Researcher: The target is a predicted pPIWI-associating nuclease group 2 domain-containing protein from bacteria, possibly just one domain of it: MDDKNRMLRRKIVVAVQATDYQDTQAWSDLDLLSTSTQIDTVETFENEIRFEGDQFQGPLTWYVVLRYGMNTDDPLETSESFPGTFHGRVVDSEPVIDDMTVDTSSFHGEIADHDASDF

The starting binder is an antibody Fv: VH: QVQLVQSGAEVKKPGASVKVSCKASGYIFDWLDIHWVRQAPGQGLEWMGRINTSGGRPKYAPRLQDRVTMTRDTSTSTVYMELSSLRSEDTAVYYCARYHASEGFDYWGQGTTVTVSS VL: DVVMTQSPLSLPVTLGQPASISCKSSQSLLRSNGNNKLHWFQQRPGQSPRRLIYKASNRASGVPDRFSGSGSGTDFTLKISRVEAEDVGVYYCMQSFHIPYTFGQGTRLEIK

Folding the sequences together gives this model.
Amino acid sequence: MDDKNRMLRRKIVVAVQATDYQDTQAWSDLDLLSTSTQIDTVETFENEIRFEGDQFQGPLTWYVVLRYGMNTDDPLETSESFPGTFHGRVVDSEPVIDDMTVDTSSFHGEIADHDASDF
Amino acid sequence: QVQLVQSGAEVKKPGASVKVSCKASGYIFDWLDIHWVRQAPGQGLEWMGRINTSGGRPKYAPRLQDRVTMTRDTSTSTVYMELSSLRSEDTAVYYCARYHASEGFDYWGQGTTVTVSS
Amino acid sequence: DVVMTQSPLSLPVTLGQPASISCKSSQSLLRSNGNNKLHWFQQRPGQSPRRLIYKASNRASGVPDRFSGSGSGTDFTLKISRVEAEDVGVYYCMQSFHIPYTFGQGTRLEIK
């Protein structure tokens, strides 16, 4: 394990946790999944962060609450998780998160499952 | 060096449509969203919407959503904004701007003047 | 929509003197993570807007340190410690808390 990047990896995790998730590309995908999507937590994987020059990227997992019919007789909440990524750069030894993404294909995977339908 | 270069000025009649392009360079295009903001002559700034460059999904200002379409082409690193059913009040300078989740708008295009007159 | 109100709308300033611009929002712009979703832009005559301050108090790269931002929640201030000739233009605050994003009316800064 490369100890010289350990502090920077921890700073990146803190920066990811401090990001305004509603400002990210991931939100545009998560917001579509329910009438009132809530981001519960984001899990990061410090040891999987990769660096190239002053840039970095890494994986994360979104944990969300999806809500349906909340103003009806039969409201529904469900918890879901989705893989995603974050990316950013180091400026003056401090990490800056540029954006975050999510892969919601598992939510739609039954419709788009080529292995089940025609392979 | 980051640049956003927009298409040239347009003169349109009421009822027509206009499509403005914004070509990005100097960064990884599908990492950052592009937003559109317009400015009528002598007026302030109005946010029109944004396009998710990773997946191509737009979000529009509610008062424009019936007339605006935003798209992107990752192969050319270009976003497009099309405004239909033009009216004289759509006369404005139209800007594209790159958006960071942490830092907001950082780079703006040079602006595209759209004039709507009969 | 969140209404953003700037004051003053016209700000004549003697060269070398301080300037202060207020921006008030109709709703709190403070996220639970402590970030205020309030940003300041400068538009020089004939140019595109330029980022000055993001998240209420963070000076953007390349912006002189005579510019500073402060405030939280609904009340925000942009300060220029010593106005220079190049500071002439219109200053806008913008909120990015709610769609649609909205701007203040602008404050025209001029040298008197």

Where do they meet?

Modeller: At a largely acidic site. Numbering each chain sequentially, the light chain faces target D20, Q22 and D23. Heavy-chain CDR-H1 and CDR-H2 meet the target's helical Q25, S28 and D29, while CDR-H3 reaches its strand residues R89 and V96 to D98. All structures and outcomes here are computed, so experiments might show something different.

Researcher: Describe the change in predicted affinity from heavy-chain L to F at position 32 with D to N at position 33.

Modeller: Predicted affinity rises, and this variant becomes the working design. In CDR-H1, F32 rests against target D98 as leucine did. N33 keeps the hydrogen bond to target Q25 while removing a negative charge near target D99. That plausibly relieves repulsion, though either edit could be responsible.

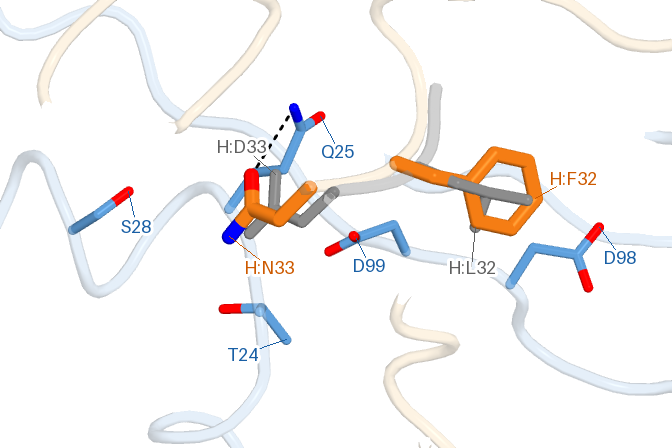
Heavy-chain L to F at position 32 and D to N at position 33 near target Q25, D98 and D99, with old side chains gray, new ones orange and target residues blue. Throughout, dashed lines are the polar contacts of just the one model drawn; the description keeps to bonds found in a majority of the models.

Researcher: Suppose someone swaps in heavy-chain T to I at position 53 and S to G at position 102. Is that an upgrade?

Modeller: No, a large predicted downgrade. Heavy-chain T53 hydrogen-bonds to target Q25, and S102 to the backbone of target I97. Both hydroxyls disappear, but the variant cannot be placed reliably, so the cause is uncertain.

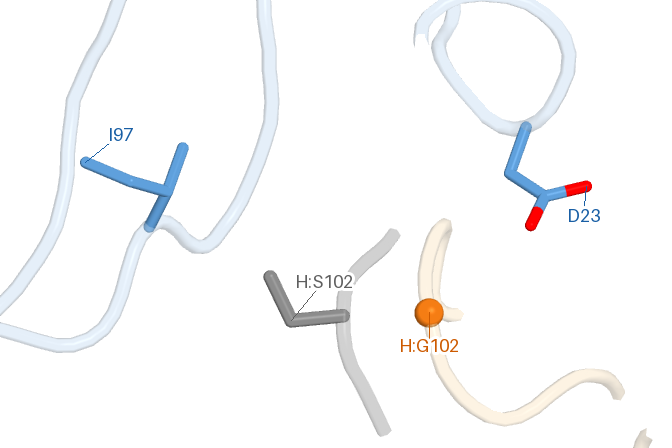
Heavy-chain S to G at position 102, with target D23 and I97.

Researcher: Does heavy-chain A to P at position 101 improve binding?

Modeller: No, it makes predicted binding far worse. This CDR-H3 residue still touches target D23, T24 and D99, but loses its backbone hydrogen bond with target D98, probably because proline lacks an amide hydrogen. The binder shifts, and heavy-chain Y99 and S102 lose hydrogen bonds too.

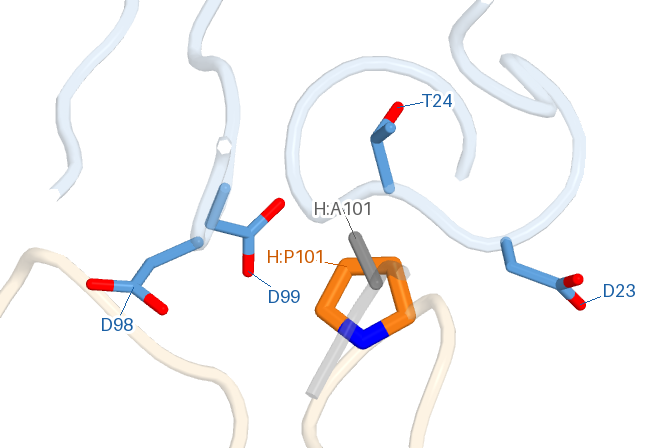
Heavy-chain A to P at position 101, with target D23, T24, D98 and D99.

Researcher: What happens to predicted affinity with heavy-chain R to K at position 57?

Modeller: It holds about steady, so the working design keeps arginine. Both side chains lean on target L32 from CDR-H2. Lysine loses the salt bridge to target D29, which suggests that bridge contributes little.

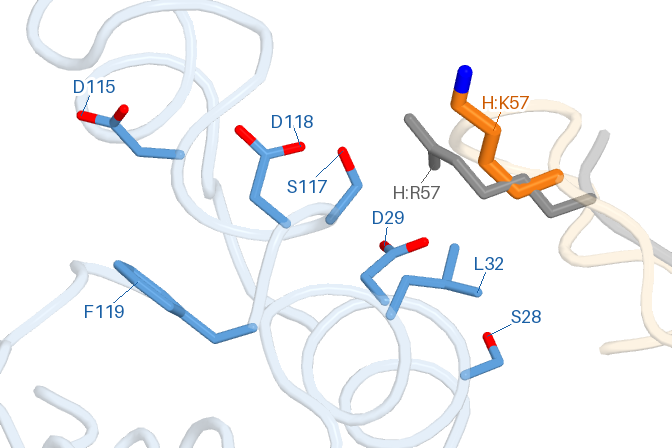
Heavy-chain R to K at position 57, with target D29 and L32.

Researcher: Would heavy-chain H to R at position 100 be an upgrade?

Modeller: Yes, a predicted upgrade, and it is carried forward. Histidine hydrogen-bonds to target R89 and D98, whereas arginine forms a salt bridge with D98. That pairing apparently outweighs both the nearby positive charge of target R89 and the loss of heavy-chain Y99's contact with target D23.

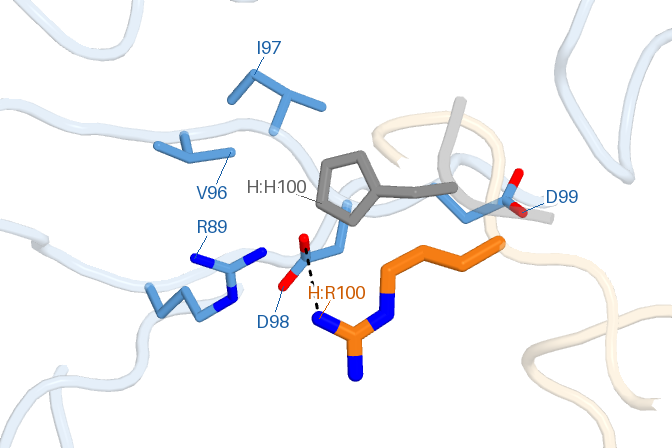
Heavy-chain H to R at position 100, with target R89 and D98.

Researcher: Does heavy-chain D to G at position 30, with N to D at position 33, improve binding?

Modeller: No, modelled binding is much worse. Position 30 gives up its backbone hydrogen bond to target Q25. Position 33 trades a hydrogen bond to target S28 for a backbone one to Q25. A looser loop or the return of negative charge beside an acidic surface could each hurt.

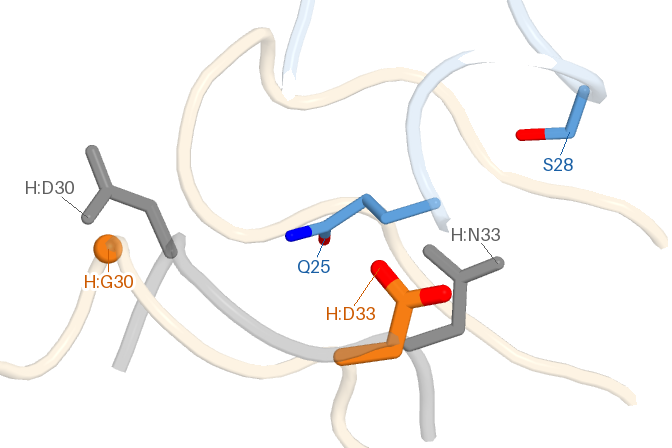
Heavy-chain D to G at position 30 and N to D at position 33, with target Q25 and S28.

Researcher: Describe the effect of heavy-chain N to L at position 52 plus S to A at position 102.

Modeller: Predicted affinity falls sharply, leaving no trustworthy bound arrangement. In the working design, heavy-chain N52 hydrogen-bonds to target Q25, S28 and D29, and S102 to target D98. Neither replacement side chain can hydrogen-bond, a likely cost, though their shares cannot be separated.

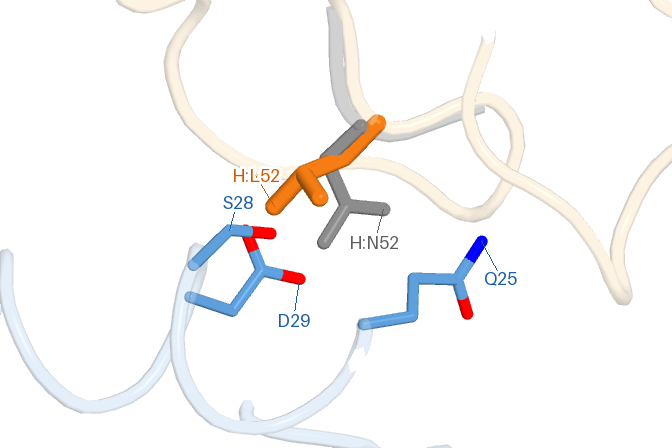
Heavy-chain N to L at position 52, overlaid on the working design's pose, with target Q25, S28 and D29.

Researcher: Suppose the edit is heavy-chain S to D at position 54. An upgrade?

Modeller: No, a predicted downgrade. Serine only grazes target Q25 and V102. Aspartate adds a backbone hydrogen bond to Q25 and touches target T101, but heavy-chain N33 loses its bond to target S28. Extra negative charge may be unwelcome, though the contacts don't settle it.

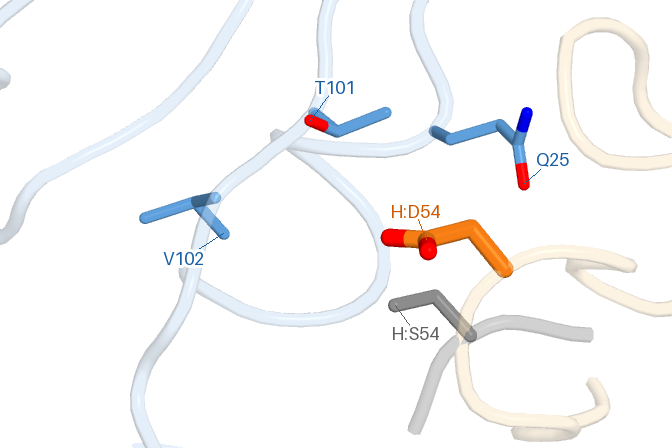
Heavy-chain S to D at position 54, with target Q25, T101 and V102.

Researcher: Does heavy-chain N to K at position 52, with light-chain N to Y at position 33, improve binding?

Modeller: No, expected binding is far worse, and the new contacts are too uncertain to describe. Lysine probably cannot reproduce asparagine's compact hydrogen-bond network with target Q25, S28 and D29. In CDR-L1, tyrosine might crowd target D20, where asparagine rests.

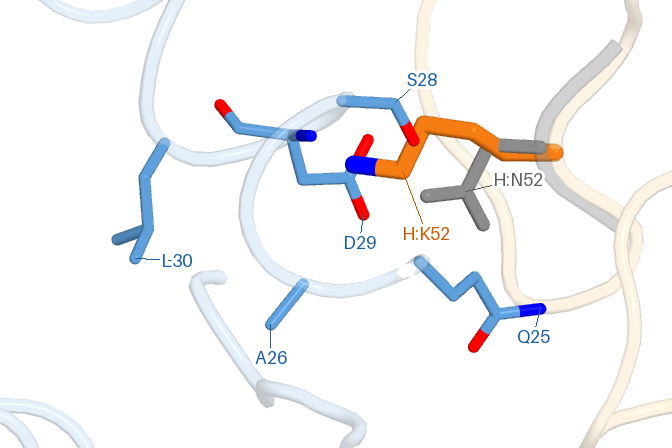
Heavy-chain N to K at position 52, overlaid on the working design's pose, with target Q25, S28 and D29.

Researcher: How does predicted affinity respond to heavy-chain R to Y at position 100 and light-chain N to L at position 33?

Modeller: It drops steeply, with no dependable placement on the target. Tyrosine cannot form arginine's salt bridge with target D98, and leucine would put a greasy group beside target D20. Either could contribute.

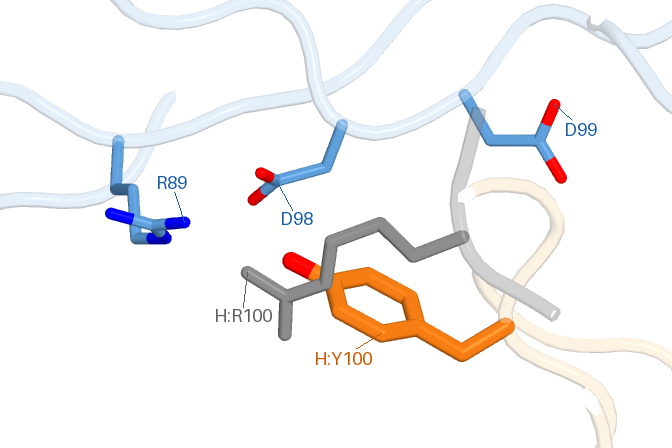
Heavy-chain R to Y at position 100, with target R89, D98 and D99.

Researcher: Would heavy-chain S to T at position 54, with light-chain R to T at position 31, be an upgrade?

Modeller: No, a major downgrade in computed binding. Light-chain R31 forms salt bridges with target D20 and D23 and a hydrogen bond to Q22, whereas threonine hardly reaches D20. Heavy-chain T54 gains hydrogen bonding to target Q25, so the lost arginine is the likelier cause, though it isn't isolated.

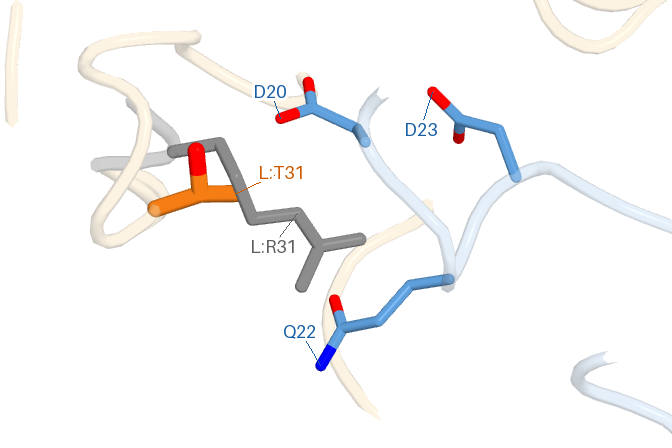
Light-chain R to T at position 31, with target D20, Q22 and D23.

Researcher: Does heavy-chain R to H at position 50, with light-chain N to E at position 35, improve binding?

Modeller: Yes, predicted binding improves, and both edits join the working design. Histidine sits against target S28 as arginine did. Light-chain position 35, previously without a lasting contact, now puts negative charge near target D20. Neither explains the gain, which may be indirect: heavy-chain Y99 regains its hydrogen bond to target D23, while light-chain R31 settles against target Q22 and loses its bridge to D23.

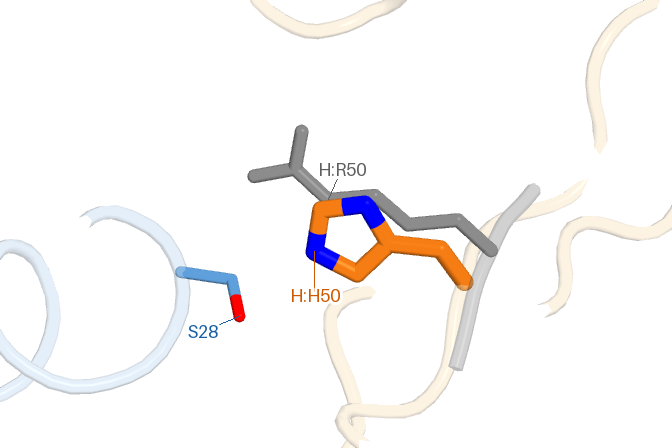
Heavy-chain R to H at position 50, with target S28.

Researcher: Describe the change from heavy-chain S to K at position 54 with R to Y at position 100.

Modeller: Predicted affinity falls a long way. Lysine reaches target T101, which serine does not. Tyrosine still lies against target D98 but forfeits the salt bridge. Both variants carrying this tyrosine fare badly, suggesting the charge matters, although each includes another edit.

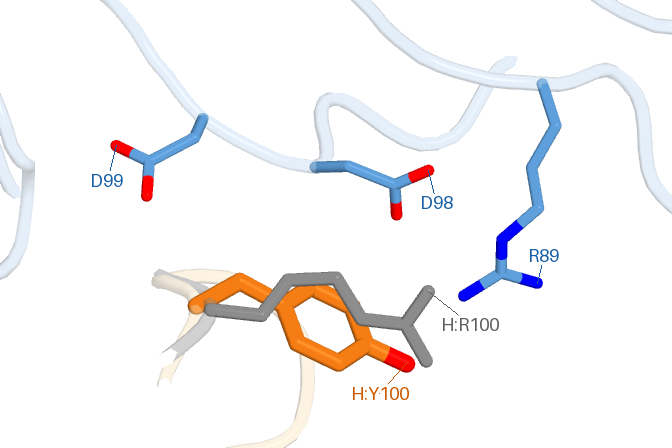
Heavy-chain R to Y at position 100, beside target R89, D98 and D99.

Researcher: Suppose someone swaps in heavy-chain A to L at position 101. Is that an upgrade?

Modeller: No, a severe predicted downgrade. Leucine keeps the backbone bond with target D98 and extends to target T19 and I97. However, alanine's backbone bond to target D99 goes, as do CDR-H1 contacts with target H87 and S28. The extra bulk seems to disturb the surrounding fit.

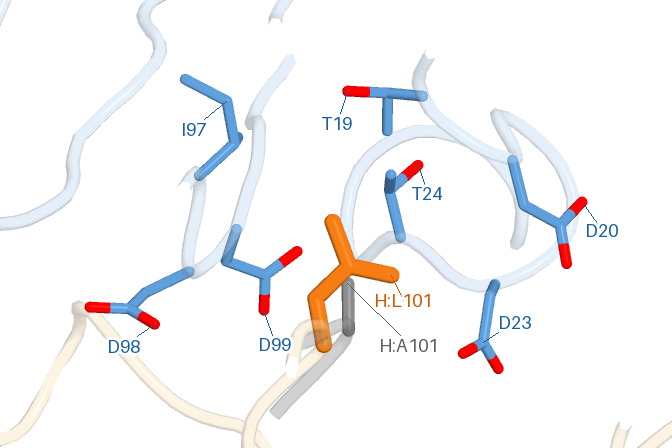
Heavy-chain A to L at position 101, with target T19, D23, I97, D98 and D99.

Researcher: Does heavy-chain F to L at position 32, with G to F at position 55, improve binding?

Modeller: No, it makes predicted binding worse. Position 32 exchanges target H87 and D99 for D98. Position 55 goes from skimming target D29 to lying against V102 and D103. Heavy-chain N33 and N52 both lose hydrogen bonds to target S28, which may explain the decline.

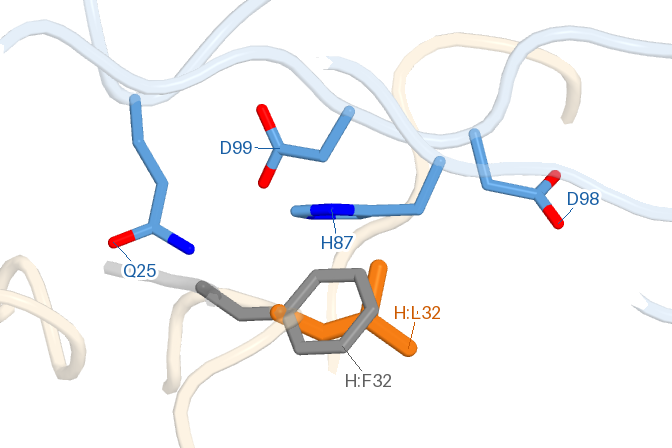
Heavy-chain F to L at position 32, with target H87, D98 and D99.

Researcher: Which design comes out best overall?

Modeller: The one carrying heavy-chain F32, N33, H50 and R100 with light-chain E35. Its interface is modelled with confidence, and its predicted binding is far better than the start's. Its sequence is: VH: QVQLVQSGAEVKKPGASVKVSCKASGYIFDWFNIHWVRQAPGQGLEWMGHINTSGGRPKYAPRLQDRVTMTRDTSTSTVYMELSSLRSEDTAVYYCARYRASEGFDYWGQGTTVTVSS VL: DVVMTQSPLSLPVTLGQPASISCKSSQSLLRSNGENKLHWFQQRPGQSPRRLIYKASNRASGVPDRFSGSGSGTDFTLKISRVEAEDVGVYYCMQSFHIPYTFGQGTRLEIK

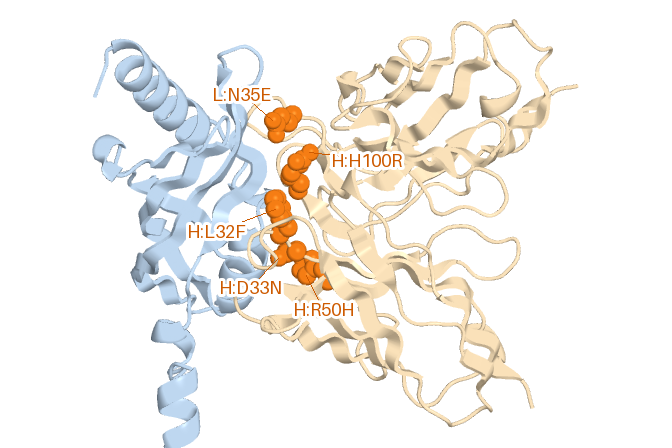
The whole final complex, with the target pale blue, the binder pale orange and side chains that differ from the start as orange spheres.

Researcher: What does this target want from a binder?

Modeller: The predictions favor positive side chains paired with its aspartates: heavy-chain R100 at target D98, and light-chain R31 and K37 around target D20 and D23. They favor neutral hydrogen-bonding groups at heavy-chain N33, N52 and T53, facing target Q25, S28 and D29, with aromatic heavy-chain F32 against target H87. Along the target strand, they favor small heavy-chain A101 and S102, whose backbones pair with target D98. Much of this rests on paired edits or contacts alone, and light-chain E35 shows that charge is no absolute rule.

The clearest things to avoid are proline or leucine at heavy-chain 101 and aspartate at heavy-chain 54. Variants that restore heavy-chain D33, or replace heavy-chain N52, heavy-chain R100 or light-chain R31, also fare poorly. Predicted binding appears to depend more on preserving this polar fit than on adding contacts.